Student: The target is a PqqD family protein from Actinomycetes, possibly just one domain of it: MTIEQAPVRTVYALEPDVRIRPLPEWAGALVYTPHSPDLHYLNTTAWTVLELCPGRTRDELAEAFVEFVGDTGVEPEQARELLADTVATLRKQHIIAETG

The starting antibody Fv, with heavy (HC) and light (LC) chains each numbered sequentially, is: VH: DVKLVESGGGLVKLGGSLKLSCAASGFTFSSDPMSWVRQTPEKRLELVAVISTASLWTYYPDTVKGRFTISRDNAQNTLYLQMSSLKSEDTALYYCARAIIKSLYAMDYWGQGTTLTVSS VL: DVVMTQTPLSLPVSLGDQASISCRSSQSLLTDDGFTFLHWYLQKPGQSPKLLIYKASNRFSGVPDRFSGSGSGTDFTLKISRVEAEDLGVYFCSQSMSGPPTFGGGTKLEIK

Predicted structure:
């Protein structure tokens, strides 16, 4: 049986009511998750992933991130591993989720 | 053909207020952070404010914090800077600039600027 | 605030010369996770600034390959291999890492 369903575009989004405060140095951010109440420090990698996430699919985010780190000597496979670890951490911290 | 056009500059007395606008076109305005940068009469460049894509955060240096407010209307493709309690050191040419997340907030396109003069 | 010091303040050249502009930051612009927050802009006479180089060494779209950026930590260099008339103007370095983003005081590239 073929299930006919409108294409679902699964994208990243911020969890509800997350608050973001850039650090004075601009190298990262503090993020408050009011619904699992906690305060998270994000370095440049995590902060950049968070800012790139909204509205992107997994593949779109990976493409943007590979481009972002490509000039630092990080190879595409290393970039994908770093991204996977970073996304897993942000999800565990209740900062981002996938929707759709 | 990214285009940023500032407006609203003029002559204002000490302690006065003024609101600048920046009309954006040629790109998806809501997808990029935006900034205001000023150039003093001595030609020095100074960041004034940054705003995230959906206004989830703003940033101000201490020199303007509490006196200036950056805002954006993503439906109208317009960036704003509300300035109050103006001082003589606020006299400058004010640029609107697009910031790029992937380039660590380098500002790839700048408008032509609008001049604020604060008179004593 | 991070102080950005450019040298020289003025660089007179003949067309076709090499040019080298130095930028030094008062603290490292390299993050613990390996990113360098240094950018270069050119402001031609009567124009707004334009991005040339981002993240120390990456040429922005449309920037000729005679422009190159290098350096790490606190010491950065912009080089122009063969100066052309359209290269004249004021060059600014900028950091986007610490405190408010700050700019160098500028280096004016001008004809001898």
């Amino acid at each position: 049986m073929t299930i006919e369903q409108a294409p679902v575009r699964t994208v990243y989004a911020l969890e509800p009511d997350v608050r973001i405060r850039p650090l004075p140095e601009w190298a990262g951010a503090l993020v408050y998750t009011p619904h699992s109440p906690d305060l998270h420090y994000l370095n440049t990698t995590a902060w950049t992933v968070l800012e790139l996430c909204p509205g992107r699919t997994r593949d779109e985010l990976a493409e943007a991130f590979v481009e972002f780190v490509g000039d630092t000597g990080v190879e595409p496979e290393q970039a994908r591993e770093l991204l996977a670890d970073t996304v897993a951490t942000l999800r565990k911290q209740h900062i981002i989720a996938e929707t759709g | 053909d990214v285009k940023l056009v500032e407006s609203g500059g003029g002559l204002v007395k000490l302690g006065g207020s003024l609101k600048l606008s920046c009309a954006a076109s040629g790109f998806t305005f809501s997808s990029d952070p935006m900034s205001w940068v000023r150039q003093t009469p001595e030609k020095r460049l100074e960041l004034v404010a940054v705003i995230s894509t959906a206004s989830l955060w703003t940033y101000y240096p201490d020199t303007v914090k509490g006196r200036f407010t950056i805002s954006r209307d993503n439906a109208q493709n317009t960036l704003y800077l509300q300035m109050s309690s103006l001082k003589s050191e606020d006299t400058a040419l004010y640029y609107c600039a697009r910031a790029i997340i992937k380039s660590l907030y380098a500002m790839d396109y700048w408008g032509q600027g609008t001049t604020l003069t604060v008179s004593s | 605030d991070v102080v950005m010091t450019q040298t020289p303040l003025s660089l007179p050249v003949s067309l076709g010369d090499q040019a080298s502009i130095s930028c030094r930051s008062s603290q490292s612009l390299l993050t613990d996770d390996g990113f360098t927050f240094l950018h270069w802009y050119l402001q031609k006479p009567g124009q707004s600034p334009k991005l040339l180089i981002y993240k120390a060494s990456n040429r922005f779209s449309g920037v000729p390959d005679r422009f190159s950026g290098s350096g790490s930590g606190t010491d950065f260099t912009l080089k122009i291999s063969r100066v052309e008339a359209e290269d004249l103007g004021v060059y600014f370095c900028s950091q986007s890492m610490s405190g408010p983003p700050t700019f160098g005081g500028g280096t004016k590239l001008e004809i001898k």

Tutor: All structures and binding effects here are model predictions, not experimental findings.

Student: If the binder carries LC P100R, does its predicted binding get stronger?

Tutor: Yes, it is predicted to strengthen. In CDR-L3, proline only grazes target P24. Arginine rests against P24 and hydrogen-bonds to the backbone of target P22, though neighboring LC G99 loses its backbone bond to P24. The gain plausibly comes from a long side chain with a donor that proline lacks. The substitution is carried forward.

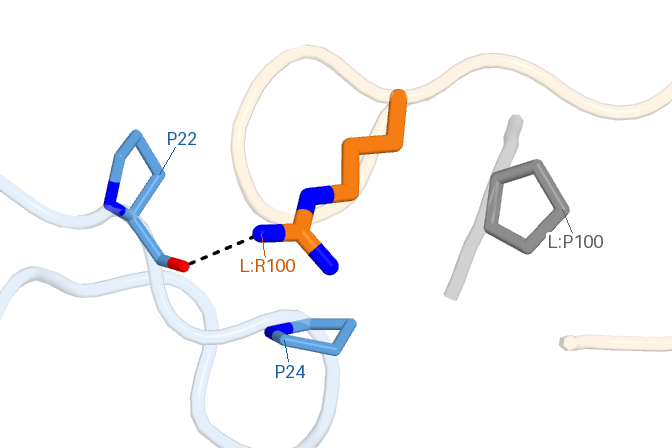
LC P100R near target P22 and P24, with the old binder laid onto the new pose, the old side chain gray, the new orange and target residues blue. In every panel, a dashed line is a polar contact in that particular model; some don't hold up in repeat predictions, and the text doesn't count them.

Student: How does LC K55N rate: helps, hurts or neutral?

Tutor: It hurts predicted binding badly. This CDR-L2 lysine forms a salt bridge with target D71 and a hydrogen bond to the backbone of target F68. Asparagine, shorter and uncharged, makes no lasting contact. LC Y54 picks up D71, but apparently cannot compensate, so lysine stays.

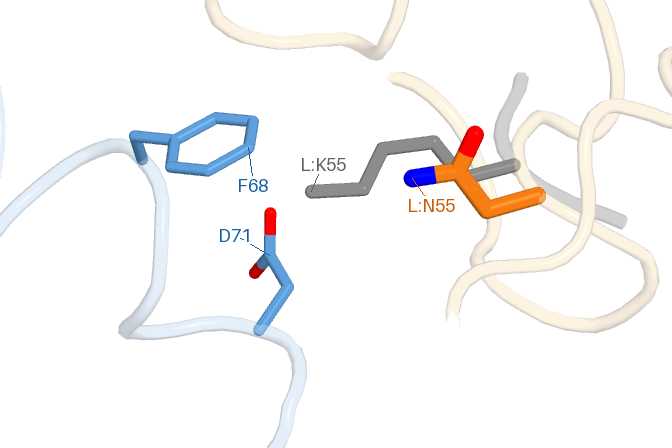
LC K55N beside target F68 and D71.

Student: What do you expect HC L56S with LC S98G to do to binding?

Tutor: Probably strengthen it, by prediction, although both sites lose contact. In CDR-H2, leucine lies against target L14 and I20, which serine only brushes. In CDR-L3, glycine gives up serine's packing on target P22 through P24 and its hydrogen bond to the L23 backbone. Glycine may let the loop settle more comfortably, but the contacts don't explain the gain, and neither substitution can be credited alone. Both are kept.

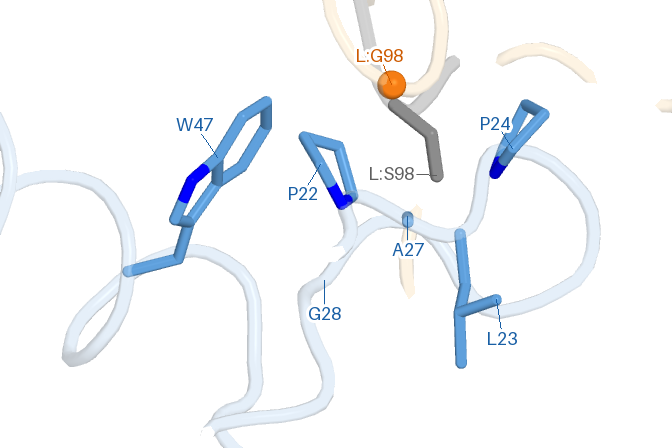
LC S98G with target P22, L23, P24, A27, G28 and W47.

Student: Is the candidate with HC D32Y, T53R and A54L predicted to improve on the running best?

Tutor: Yes, it is a predicted improvement. In CDR-H2, threonine hardly reaches target P54, whereas arginine hydrogen-bonds to the backbones of target E51, L52 and P54. Carbonyls at a helix end suit a positive donor, which may outweigh repulsion from nearby target R56. HC L54 only skims P54, and HC position 32 has no stable contact either way. Arginine is the likeliest contributor, but it isn't isolated, and all three go forward.

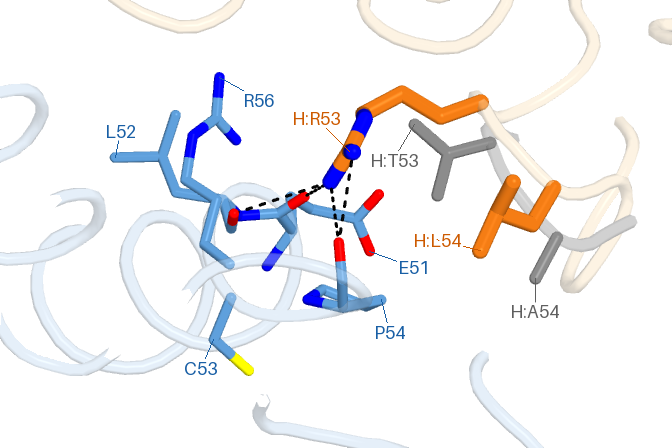
HC T53R and A54L near target E51, L52, C53, P54 and R56.

Student: Relative to the running best, would HC L104I be expected to raise or lower predicted binding?

Tutor: Lower it, most likely, according to the prediction. This CDR-H3 leucine sits against target F68, while isoleucine lies on target W47 and T48 instead. LC D33 also loses its bond to the target T44 backbone. The two side chains are equal in size, so branching near the backbone probably fits less well here.

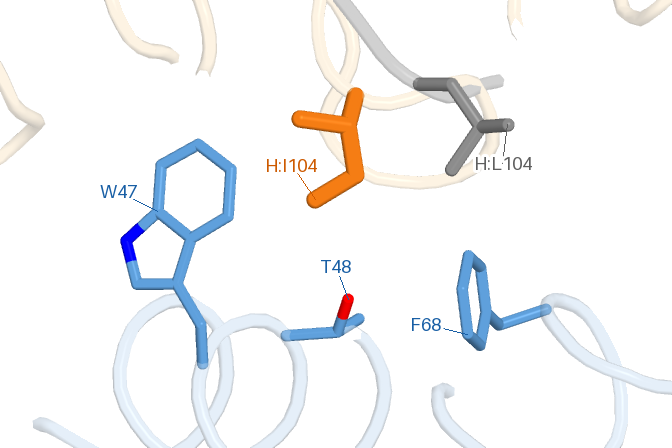
HC L104I among target W47, T48 and F68.

Student: With HC Y105F, LC F35P and LC K55P, does modelled binding get stronger?

Tutor: No, it is predicted to weaken sharply. HC F105 still meets target W47, but both prolines lose hold of the target. Gone are the packing of LC F35 on target T44 and F68, and the bonds from LC K55 to target D71 and F68. Losing that lysine is already costly alone, so the other substitutions' shares are unclear.

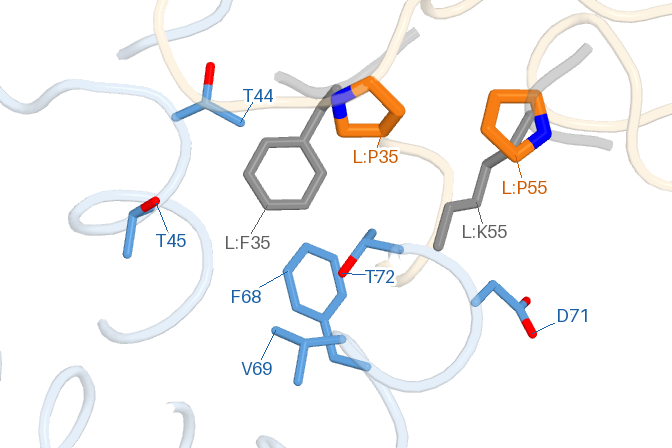
LC F35P and K55P facing target T44, T45, F68, V69, D71 and T72.

Student: Does LC G99Y help, hurt or make no difference?

Tutor: It hurts, by prediction. Glycine scarcely meets target W47, while tyrosine lies against it and hydrogen-bonds to target T48. However, HC Y105 loses its own packing on W47, and LC Q27 loses its bond to the target P24 backbone. The added ring seems to displace useful contacts.

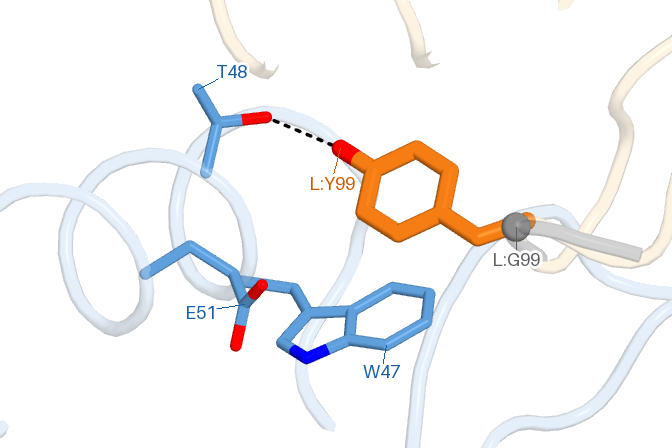
LC G99Y near target W47, T48 and E51.

Student: What, if anything, is LC D33E expected to do to binding?

Tutor: Probably nothing. This CDR-L1 aspartate hydrogen-bonds to target N43 and T45 and to the backbones of T44 and T45. Glutamate keeps all that and adds a bond to the T44 side chain. A carboxylate suits the exposed amides at the start of a helix, and either length appears to work. The running best keeps aspartate.

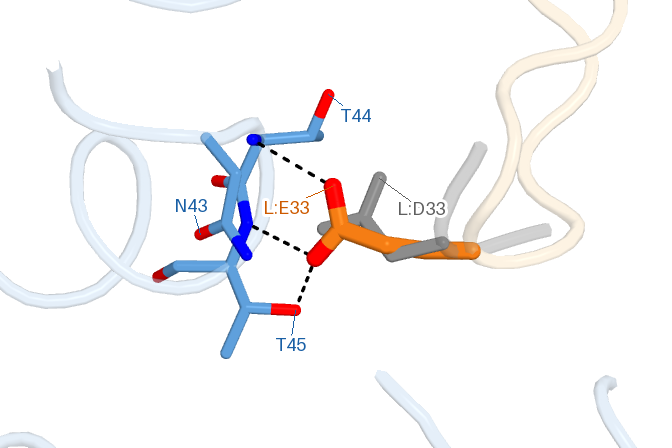
LC D33E at target N43, T44 and T45.

Student: Is HC Y32S with LC M97L and R100P predicted to be an improvement?

Tutor: No, the prediction is a large step backward. HC position 32 stays clear of the target. In CDR-L3, leucine keeps methionine's contact with target A27 but not P24, and proline forfeits arginine's hold on target P22 and P24. That reverses an earlier gain and likely explains part of the drop.

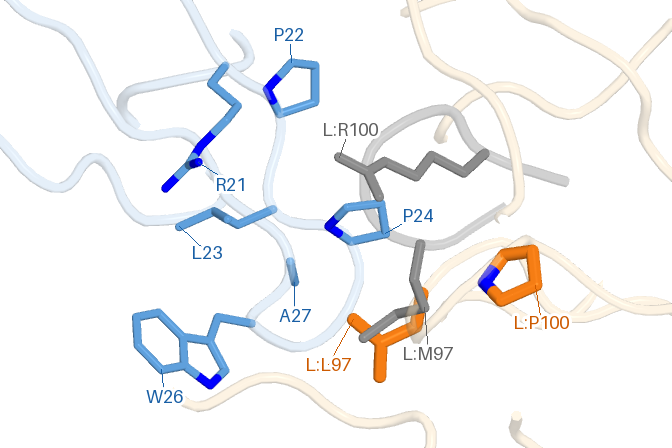
LC M97L and R100P along target R21 through P24, W26 and A27.

Student: Would HC S31N with K102R raise or lower predicted binding?

Tutor: Neither; it is expected to stay about the same. Asparagine just reaches target R56, where serine has no regular contact. In CDR-H3, arginine retains lysine's packing on target F68 and lies against target E67, but without the salt bridge. That exchange appears tolerable in this pair, and neither substitution is adopted.

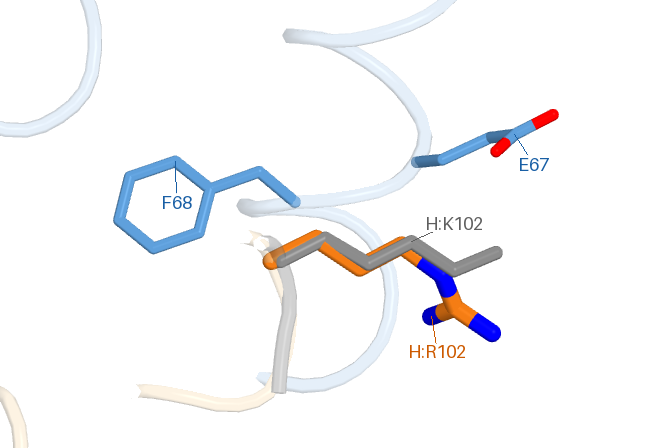
HC K102R beside target E67 and F68.

Student: If the binder carries HC L54D, does computed binding strengthen?

Tutor: No, it is expected to weaken. Aspartate makes more contact with target P54 than leucine's glancing touch. But a proline ring offers a carboxylate no hydrogen bond, so the charge may shed water without anything in return.

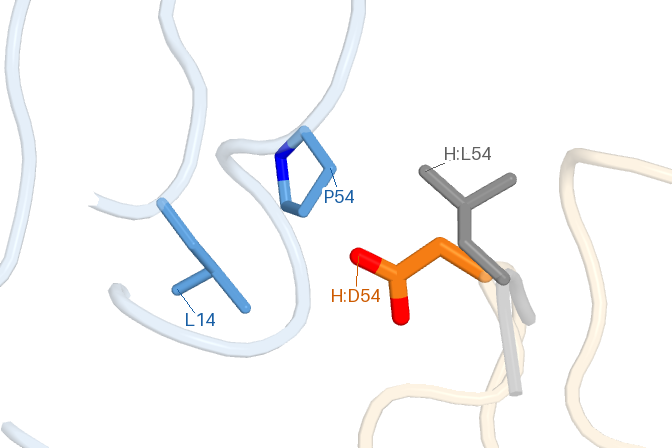
HC L54D near target L14 and P54.

Student: How do LC F37M, M97I and R100V rate together?

Tutor: They hurt predicted binding. In CDR-L1, phenylalanine covers target A27 and T44, while methionine only grazes T44. Isoleucine preserves the contacts with target P24 and A27. Valine still meets P24 but cannot make arginine's bond to the target P22 backbone. The lost ring and the lost donor are both plausible causes.

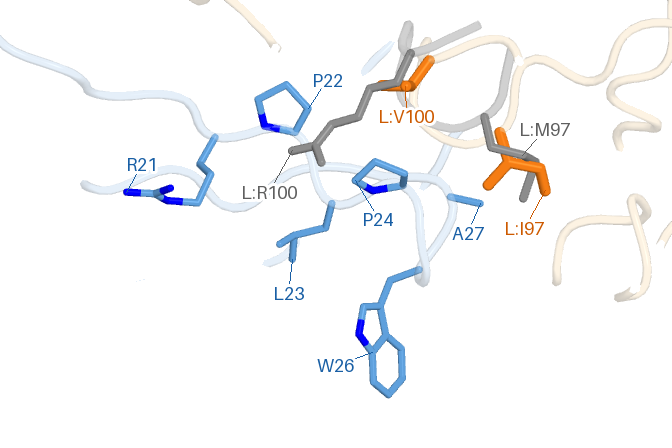
LC M97I and R100V along target R21 through P24, W26 and A27.

Student: What do you expect from HC Y105N?

Tutor: It is predicted to weaken binding. This CDR-H3 tyrosine rests on target W47, which the small, polar asparagine hardly reaches. HC W57 gains contact with W47, but that seems a poor replacement for the tyrosine ring.

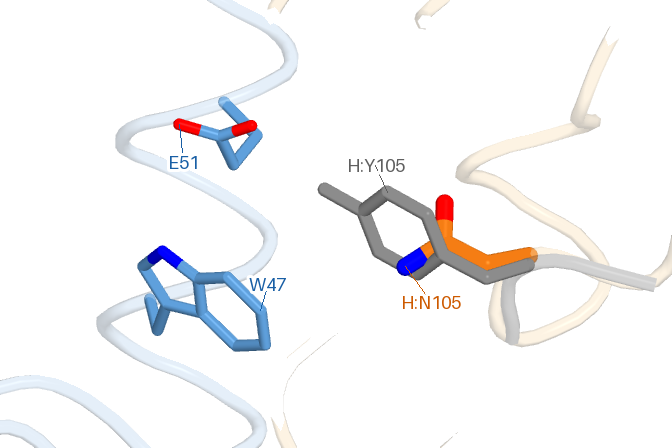
HC Y105N near target W47 and E51.

Student: Is HC P33G with K102R predicted to beat the running best?

Tutor: No, it is a predicted step backward. Arginine keeps the salt bridge with target E67 this time, but both it and HC L104 lose target F68. HC position 33, in CDR-H1, has no steady target contact as either proline or glycine. Since K102R is tolerated alongside S31N, I suspect that glycine removes proline's support for the neighboring loops, though it isn't tried alone.

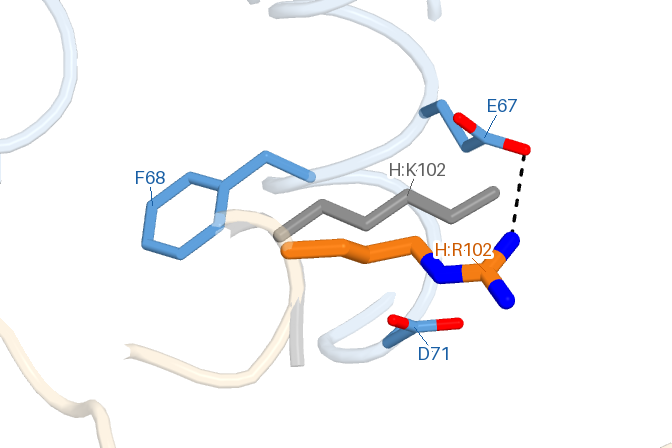
HC K102R with target E67, F68 and D71.

Student: Would HC R53K, HC L54A and LC R100K raise or lower predicted binding?

Tutor: They are expected to lower it, and by a lot. Yet HC K53 still bonds to the backbones of target E51, L52 and P54, and LC K100 to that of target P22. Alanine, like leucine, only brushes P54. The contacts don't explain the drop. Arginine's broad, flat tip may suit these carbonyls better, but the three effects cannot be separated.

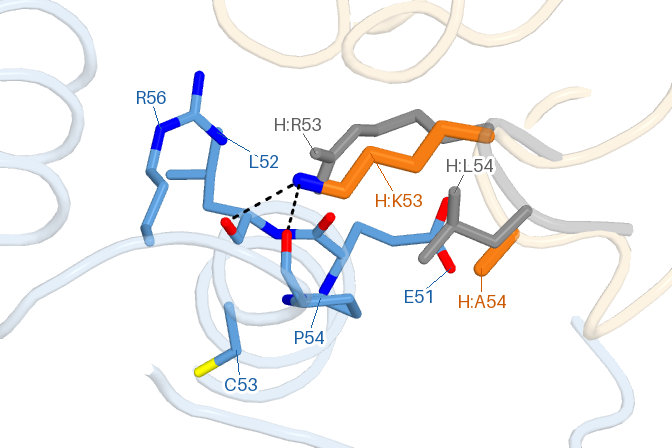
HC R53K and L54A near target E51, L52, C53, P54 and R56.

Student: With HC L54A, LC M97L and LC G98S, does modelled binding get stronger?

Tutor: No, it is predicted to weaken. Alanine skims target P54, and LC L97 keeps target P24 and A27. Serine packs along target P22 through P24 and bonds to the L23 and G28 backbones, where glycine makes only light contact, while LC F37 loses A27. The result fits a preference for glycine here without isolating it.

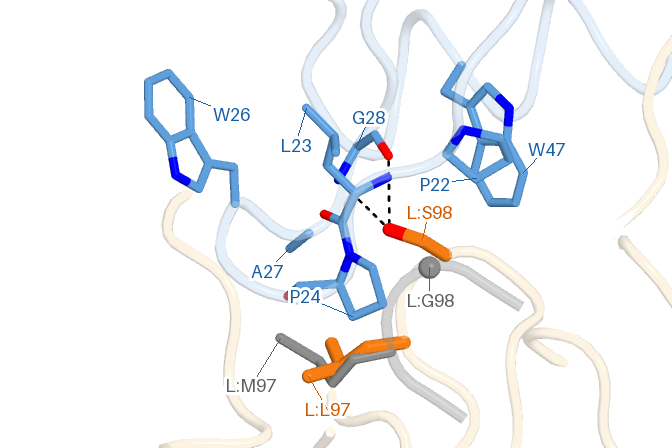
LC G98S and M97L with target P22, L23, P24, W26, A27, G28 and W47.

Student: Which design is best overall?

Tutor: The one carrying HC D32Y, T53R, A54L and L56S with LC S98G and P100R. It has a confidently modelled interface and is predicted to bind far better than the start: VH: DVKLVESGGGLVKLGGSLKLSCAASGFTFSSYPMSWVRQTPEKRLELVAVISRLSSWTYYPDTVKGRFTISRDNAQNTLYLQMSSLKSEDTALYYCARAIIKSLYAMDYWGQGTTLTVSS VL: DVVMTQTPLSLPVSLGDQASISCRSSQSLLTDDGFTFLHWYLQKPGQSPKLLIYKASNRFSGVPDRFSGSGSGTDFTLKISRVEAEDLGVYFCSQSMGGRPTFGGGTKLEIK

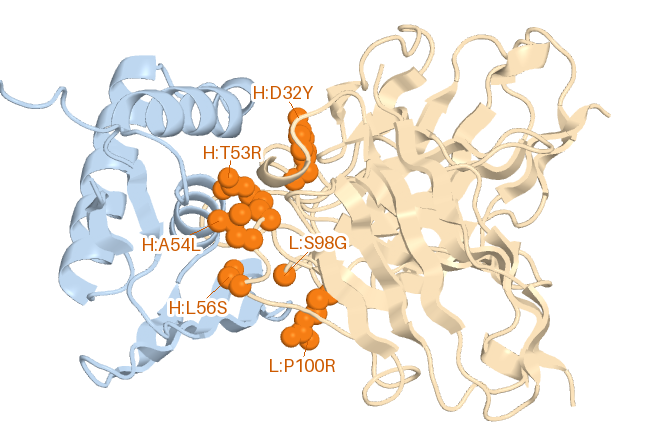
The final complex, with the target pale blue, the binder pale orange and side chains that differ from the start as orange spheres.

Student: What does this target want from a binder?

Tutor: The predictions favor long, positive donors at its exposed backbone: LC R100 at target P22, LC K55 at target F68 with a salt bridge to D71, and, less directly supported, HC R53 at target E51, L52 and P54. HC K102 pairs with target E67, where arginine may also serve. Target N43 through T45 accepts either acidic residue at LC position 33.

Between these sites, they favor fitted nonpolar surfaces: HC L104 on target F68, HC Y105 on W47, and LC F35 and F37 around T44. HC W57 on target I20, P22 and E51, and HC I101 on E51 and L52, also carry the interface but are never varied. Glycine is favored at LC position 99 and tentatively at 98.

They argue against shortening LC K55, branching HC position 104 near the backbone, putting a small polar residue at HC 105 or placing an acid against target P54. They also caution against assuming that lysine can replace arginine, or that more contacts mean stronger predicted binding.